Minibinder mutations against a DUF721 domain-containing protein

The starting design was a 93-residue helical minibinder that the modelling could not place reliably on its target, a DUF721 domain-containing protein from Cytophagales. All structures and outcomes were computed, and nothing was measured at the bench.

Target: MYDKEYNKLPSRRTPDPKPIGEALKAFLDAQKWSVKYESNRLKVDWAKIVGEFVAQQTEKVEIRNKKIFIRVAQPTLRYELLMQKTSIIYRVNSHFGKRMIEDVVLL

Starting design: SSLARFVRAFRRYLEPVVEETKDLIAGAMEVGLDALDDVDEFVDNTFDFLGRVIEESKGDYTDEQVRAMRRLSREYKRRLKRQVEEAKEILRQ

Each mutant was made from and compared with the reference, the best design up to that point. Mutations always refer to the binder.

Mutant 1. Glu30Thr in helix 1, with Phe49Met and Leu50Lys in helix 2, scored below the starting design. Neither design had a dependable binding mode, so contacts could not explain the drop.

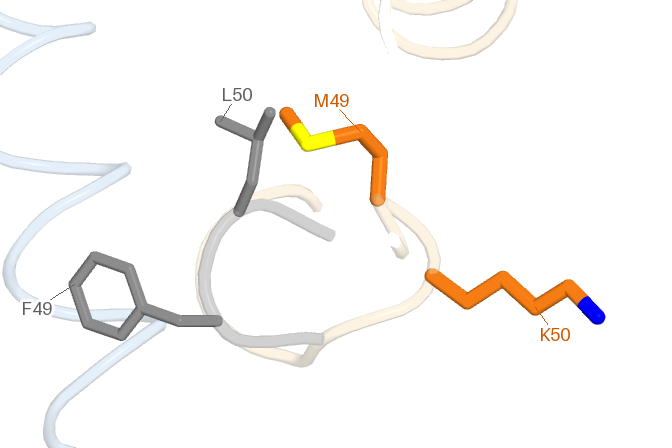
Phe49Met and Leu50Lys, with old side chains gray, new ones orange and no target residue (blue in these close-ups) near enough to draw. In every panel, a dashed line is a polar contact in that particular model; the description keeps to bonds found in a majority of the models.

Mutant 2. Gly27Glu (helix 1) and Thr46Arg (helix 2) were predicted to destabilize the complex. Both introduced long, charged side chains, but the placement stayed uncertain and no partners could be assigned to them.

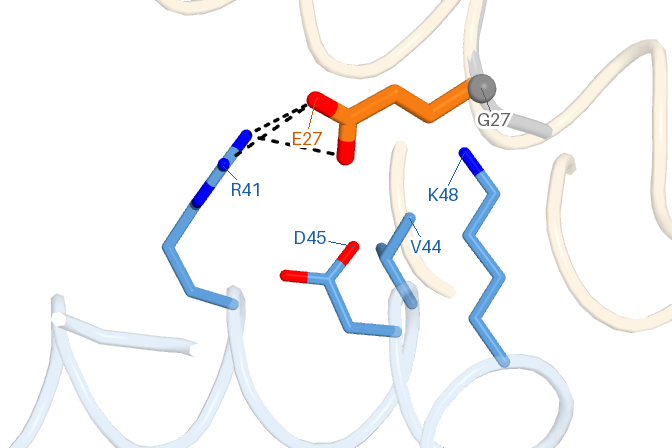
Gly27Glu with target Arg41, Val44, Asp45 and Lys48.

Mutant 3. With Phe10Arg and Glu30Asp, both in helix 1, the design underperformed in silico. An aromatic ring gave way to a charge and an acid was shortened, again without a credible interface to interpret.

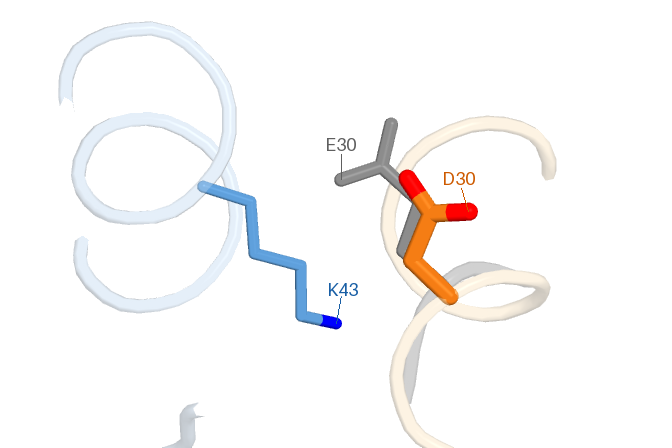
Glu30Asp with target Lys43.

Mutant 4. Phe6Met (helix 1) plus Leu50Asn (helix 2) was expected to be a weaker binder. Asparagine in place of leucine may have disturbed the helical bundle, though the uncertain model could not show this.

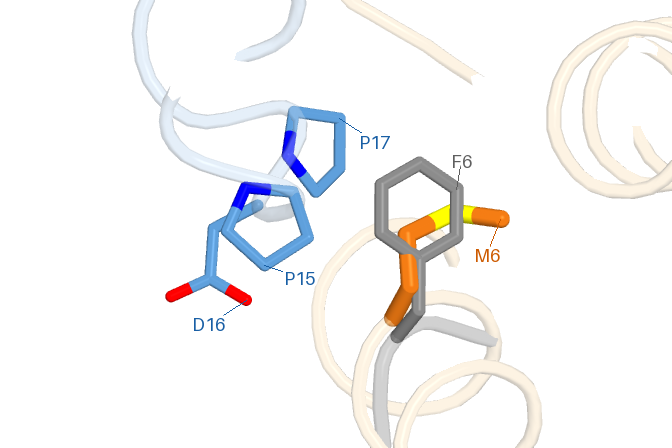
Phe6Met with target Pro15, Asp16 and Pro17.

Mutant 5. Ala9Ser and Glu30Ser in helix 1, with Ile54Ser in helix 2, scored about level with the starting design. The three serines left the binding mode unresolved and were not kept.

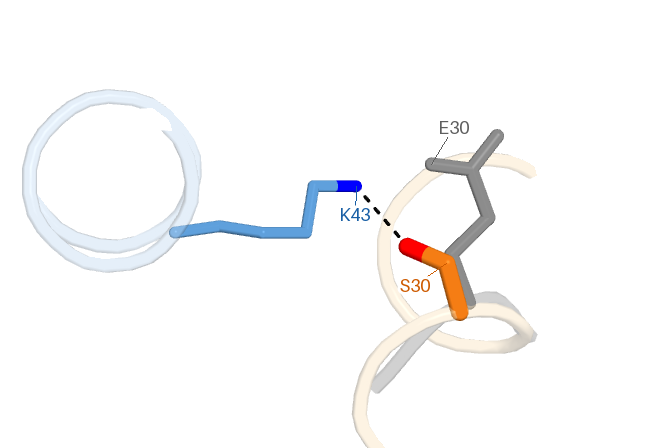
Glu30Ser with target Lys43.

Mutant 6. Glu20Asp (helix 1), Ser57Asp (helix 2) and Tyr61Ala (a loop) together scored below the starting design, which remained the reference. There were still no trustworthy contacts to account for the result.

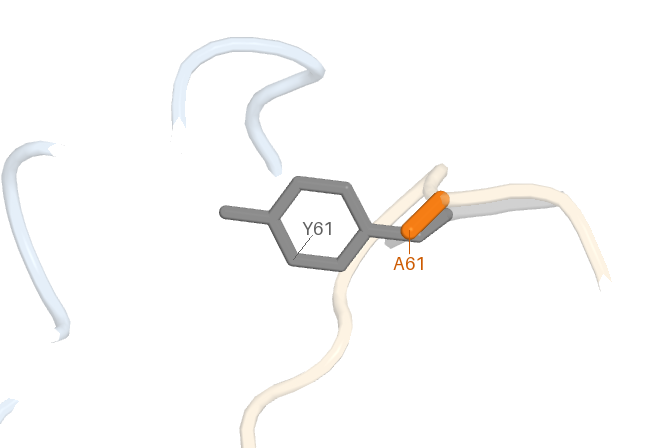
Tyr61Ala, with no target residue near enough to draw.

Mutant 7. Val31Asp (helix 1) and Asn45Gln (helix 2) were predicted to stabilize the complex, and this mutant became the reference. The binder now took up a defined position. Asp31 formed salt bridges with Lys60 and Arg71 on the target's strands and rested against its Leu107, although the like-charged target Glu62 lay close by. Gln45 only grazed target Phe27 and Gln31. An acid pairing with two bases, which valine cannot do, was the likelier cause, but the mutations were not tested separately.

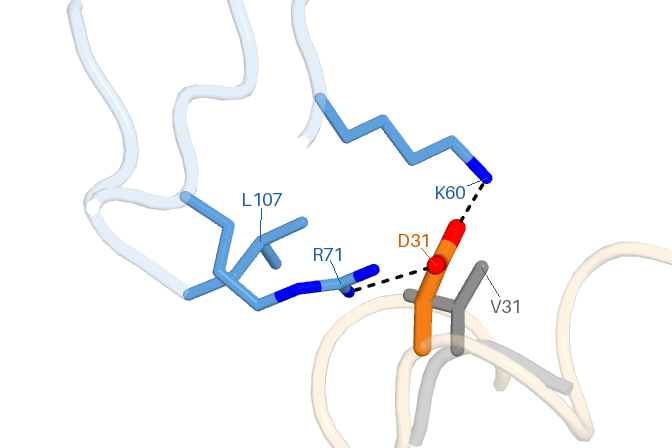
Val31Asp with target Lys60, Arg71 and Leu107.

Mutant 8. With Glu20Tyr (helix 1) and Glu55Asp (helix 2), the modelled interface improved, and both were carried forward. Glu20 had made a salt bridge with target Lys32. Tyr20 gave that up but lay against both Leu28 and Lys32, suggesting that a broad ring suited the leucine and the lysine's hydrocarbon stem. Position 55 had no lasting target contact before or after. Elsewhere, binder Asp38 gained a salt bridge to target Arg64 and a hydrogen bond to Asn65, which may also have contributed.

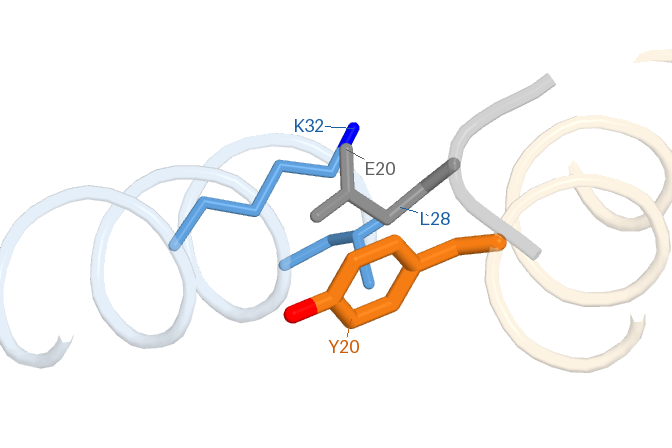
Glu20Tyr with target Leu28 and Lys32.

Mutant 9. Tyr13Val (helix 1) with Val53Trp (helix 2) scored far below the reference, and the defined binding mode was lost. Tyr13 had covered target Pro17, Lys18 and Gly21, while Val53 had fitted against Ile20 and Ala23. Valine probably could not span the first patch, and tryptophan may have crowded the second.

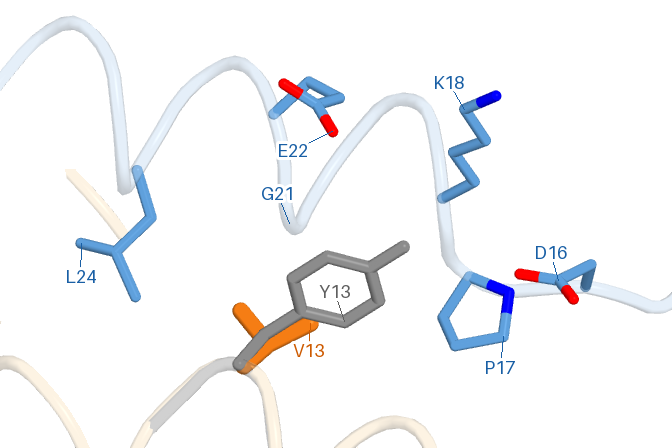
Tyr13Val with target Pro17, Lys18, Gly21 and their neighbours.

Mutant 10. Asp31Arg in helix 1, with Phe42Arg and Leu50Ala in helix 2, was expected to be a much weaker binder. The model no longer settled on a placement. Arginine put a positive charge where Asp31 had paired with target Lys60 and Arg71, presumably turning attraction into repulsion. The other mutations removed side chains that had touched the target's leucines, Phe42 at Leu28 and Leu50 at Leu24.

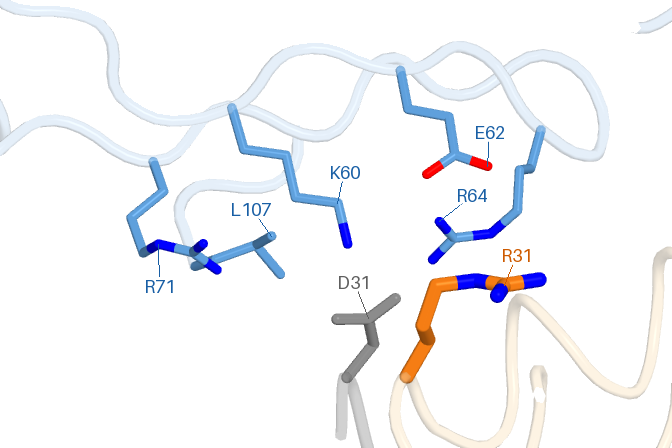
Asp31Arg with target Lys60, Glu62, Arg64, Arg71 and Leu107.

Mutant 11. Under Phe10Thr and Val17Trp, both in helix 1, the modelled interface deteriorated sharply and its geometry became uncertain. Phe10 had leaned on target Pro17, and Val17 on Leu24. Aromatic rings stack well on proline, which threonine cannot imitate, and tryptophan was perhaps too bulky for the valine's place.

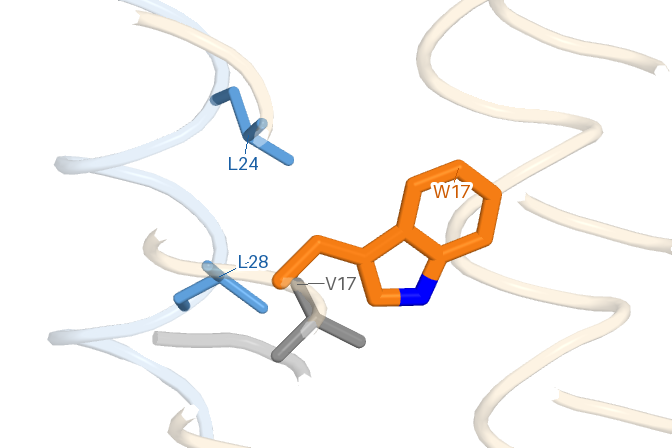
Val17Trp with target Leu24 and Leu28.

Mutant 12. The helix 1 mutations Phe10Ile, Leu14Gln and Tyr20Thr underperformed badly in silico, leaving no reliable complex. The rings that had met target Pro17 (Phe10) and Leu28 and Lys32 (Tyr20) both became shorter, branched side chains, probably with too little reach. Leu14 had only brushed target Leu24, so any harm from glutamine may have arisen within the binder's fold.

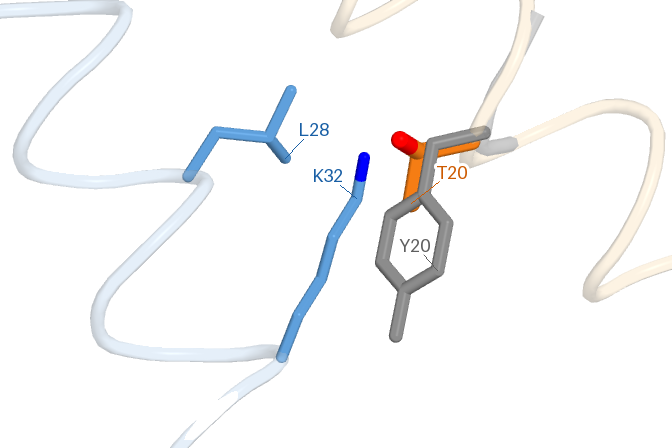
Tyr20Thr with target Leu28 and Lys32.

Mutant 13. Asp38Ser and Thr46Lys (helix 2) with Gln65Thr (helix 3) were predicted to destabilize the complex, although the binder kept a defined position. Asp38 had formed salt bridges with target Arg64 and Lys67, hydrogen-bonded to Asn65 and touched Phe69, whereas serine only skimmed all four. Lys46 kept threonine's contact with target Phe27 and added Leu28 and a hydrogen bond to Gln31. Position 65 lost a faint contact with target Pro15. Binder Phe42 also gained target Gln31, while binder Tyr61 left Pro17. The losses, particularly at position 38, apparently outweighed the additions.

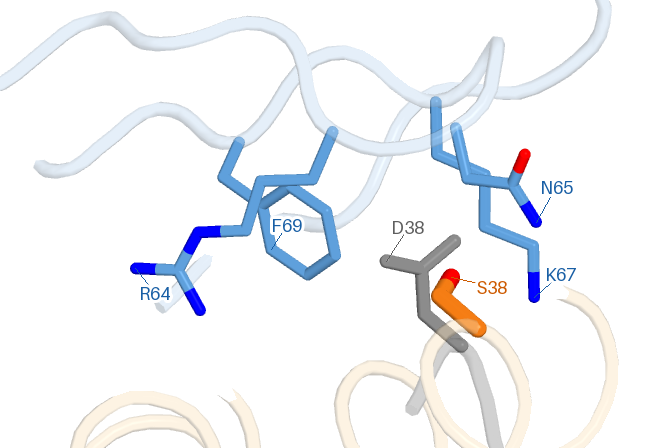
Asp38Ser with target Arg64, Asn65, Lys67 and Phe69.

Mutant 14. Tyr20His and Asp31Asn, both in helix 1, scored far below the reference, and the binder could no longer be placed with confidence. Asparagine is shaped like aspartate but is neutral, so it could not maintain the salt bridges to target Lys60 and Arg71. That pointed to a need for the charge itself, although histidine may also have covered target Leu28 and Lys32 less well than tyrosine.

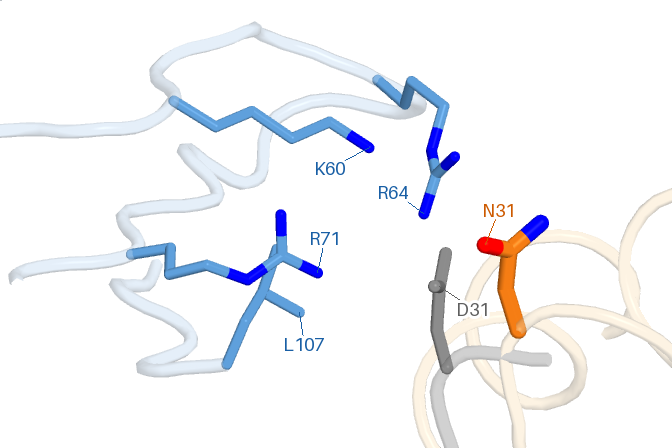
Asp31Asn with target Lys60, Arg64, Arg71 and Leu107.

Mutant 15. Tyr20Ile (helix 1) combined with Phe49Glu (helix 2) was expected to be a far weaker binder and had no dependable placement. Phe49 had sat on target Ala23, Leu24 and Phe27, a nonpolar patch where burying a carboxylate would likely be costly. Isoleucine remained hydrophobic but lacked the flat ring that had spanned target Leu28 and Lys32.

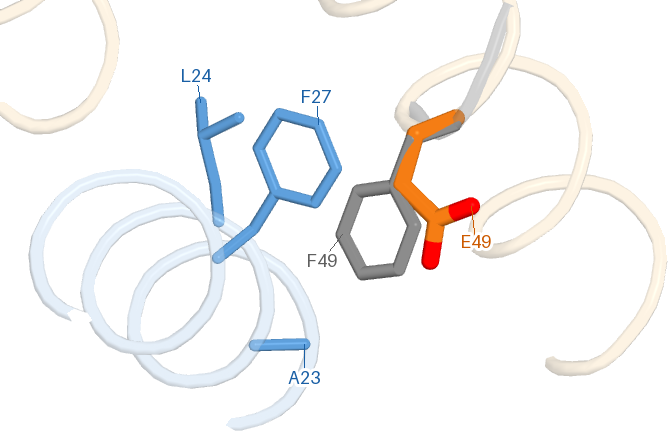
Phe49Glu with target Ala23, Leu24 and Phe27.

Mutant 16. Asp34Glu, Asp38Val and Phe42Glu, all in helix 2, outperformed the reference by a wide margin in silico and were kept. The longer Glu34 settled against target Val105, which aspartate had hardly reached. Val38 gave up aspartate's salt bridges and hydrogen bond but fitted against target Asn65, Lys67 and Phe69. Position 42 left target Leu28 and, as glutamate, met Asn65 and formed a salt bridge with Arg64, which binder Leu24 now also touched. Glu42 plausibly took over the pairing with Arg64 while valine supplied nonpolar contact, a compensation missing from the Asp38Ser mutant. No single mutation could be credited.

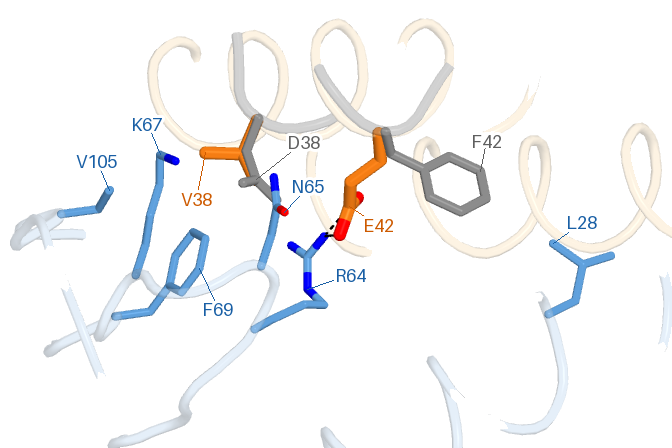
Asp38Val and Phe42Glu with target Leu28, Arg64, Asn65, Lys67, Phe69 and Val105.

Mutant 16 was the best design overall, scoring far above the start with a confidently modelled interface. It carried Glu20Tyr, Val31Asp, Asp34Glu, Asp38Val, Phe42Glu, Asn45Gln and Glu55Asp.

Final design: SSLARFVRAFRRYLEPVVEYTKDLIAGAMEDGLEALDVVDEEVDQTFDFLGRVIDESKGDYTDEQVRAMRRLSREYKRRLKRQVEEAKEILRQ

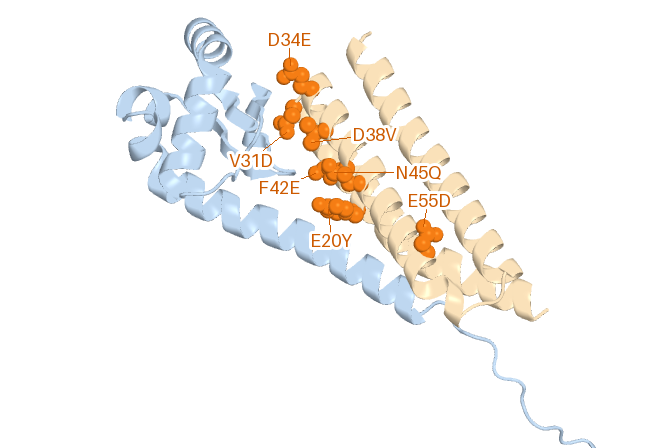
The final complex, with the target pale blue, the binder pale orange and side chains that differ from the start as orange spheres.

The predictions favored a binder that served two kinds of surface, though every inference came from combined mutations. The target's stretch from Pro15 to Lys32 took mostly nonpolar side chains. Binder rings at 6, 10, 13 and 61 gathered around Pro17, Tyr20 covered Leu28 and Lys32, and Phe49 covered Ala23, Leu24 and Phe27. Aliphatic residues at binder positions 17, 50, 53, 54 and 69 filled in around target Ile20 and Leu24.

On the target's basic strands, the predictions favored well-placed acids: binder Asp31 for Lys60 and Arg71, Glu41 for Lys67, and Glu42 for Arg64. Alongside them, binder Val38 met target Phe69, Glu34 met Val105, and Gln45 hydrogen-bonded to Asn65. The changes to avoid, as modelled, were neutralizing or reversing the charge at 31, shrinking the rings at 10, 13 or 20, placing tryptophan at 17 or 53, putting a charge at 49, and removing the acid at 38 without another partner for target Arg64.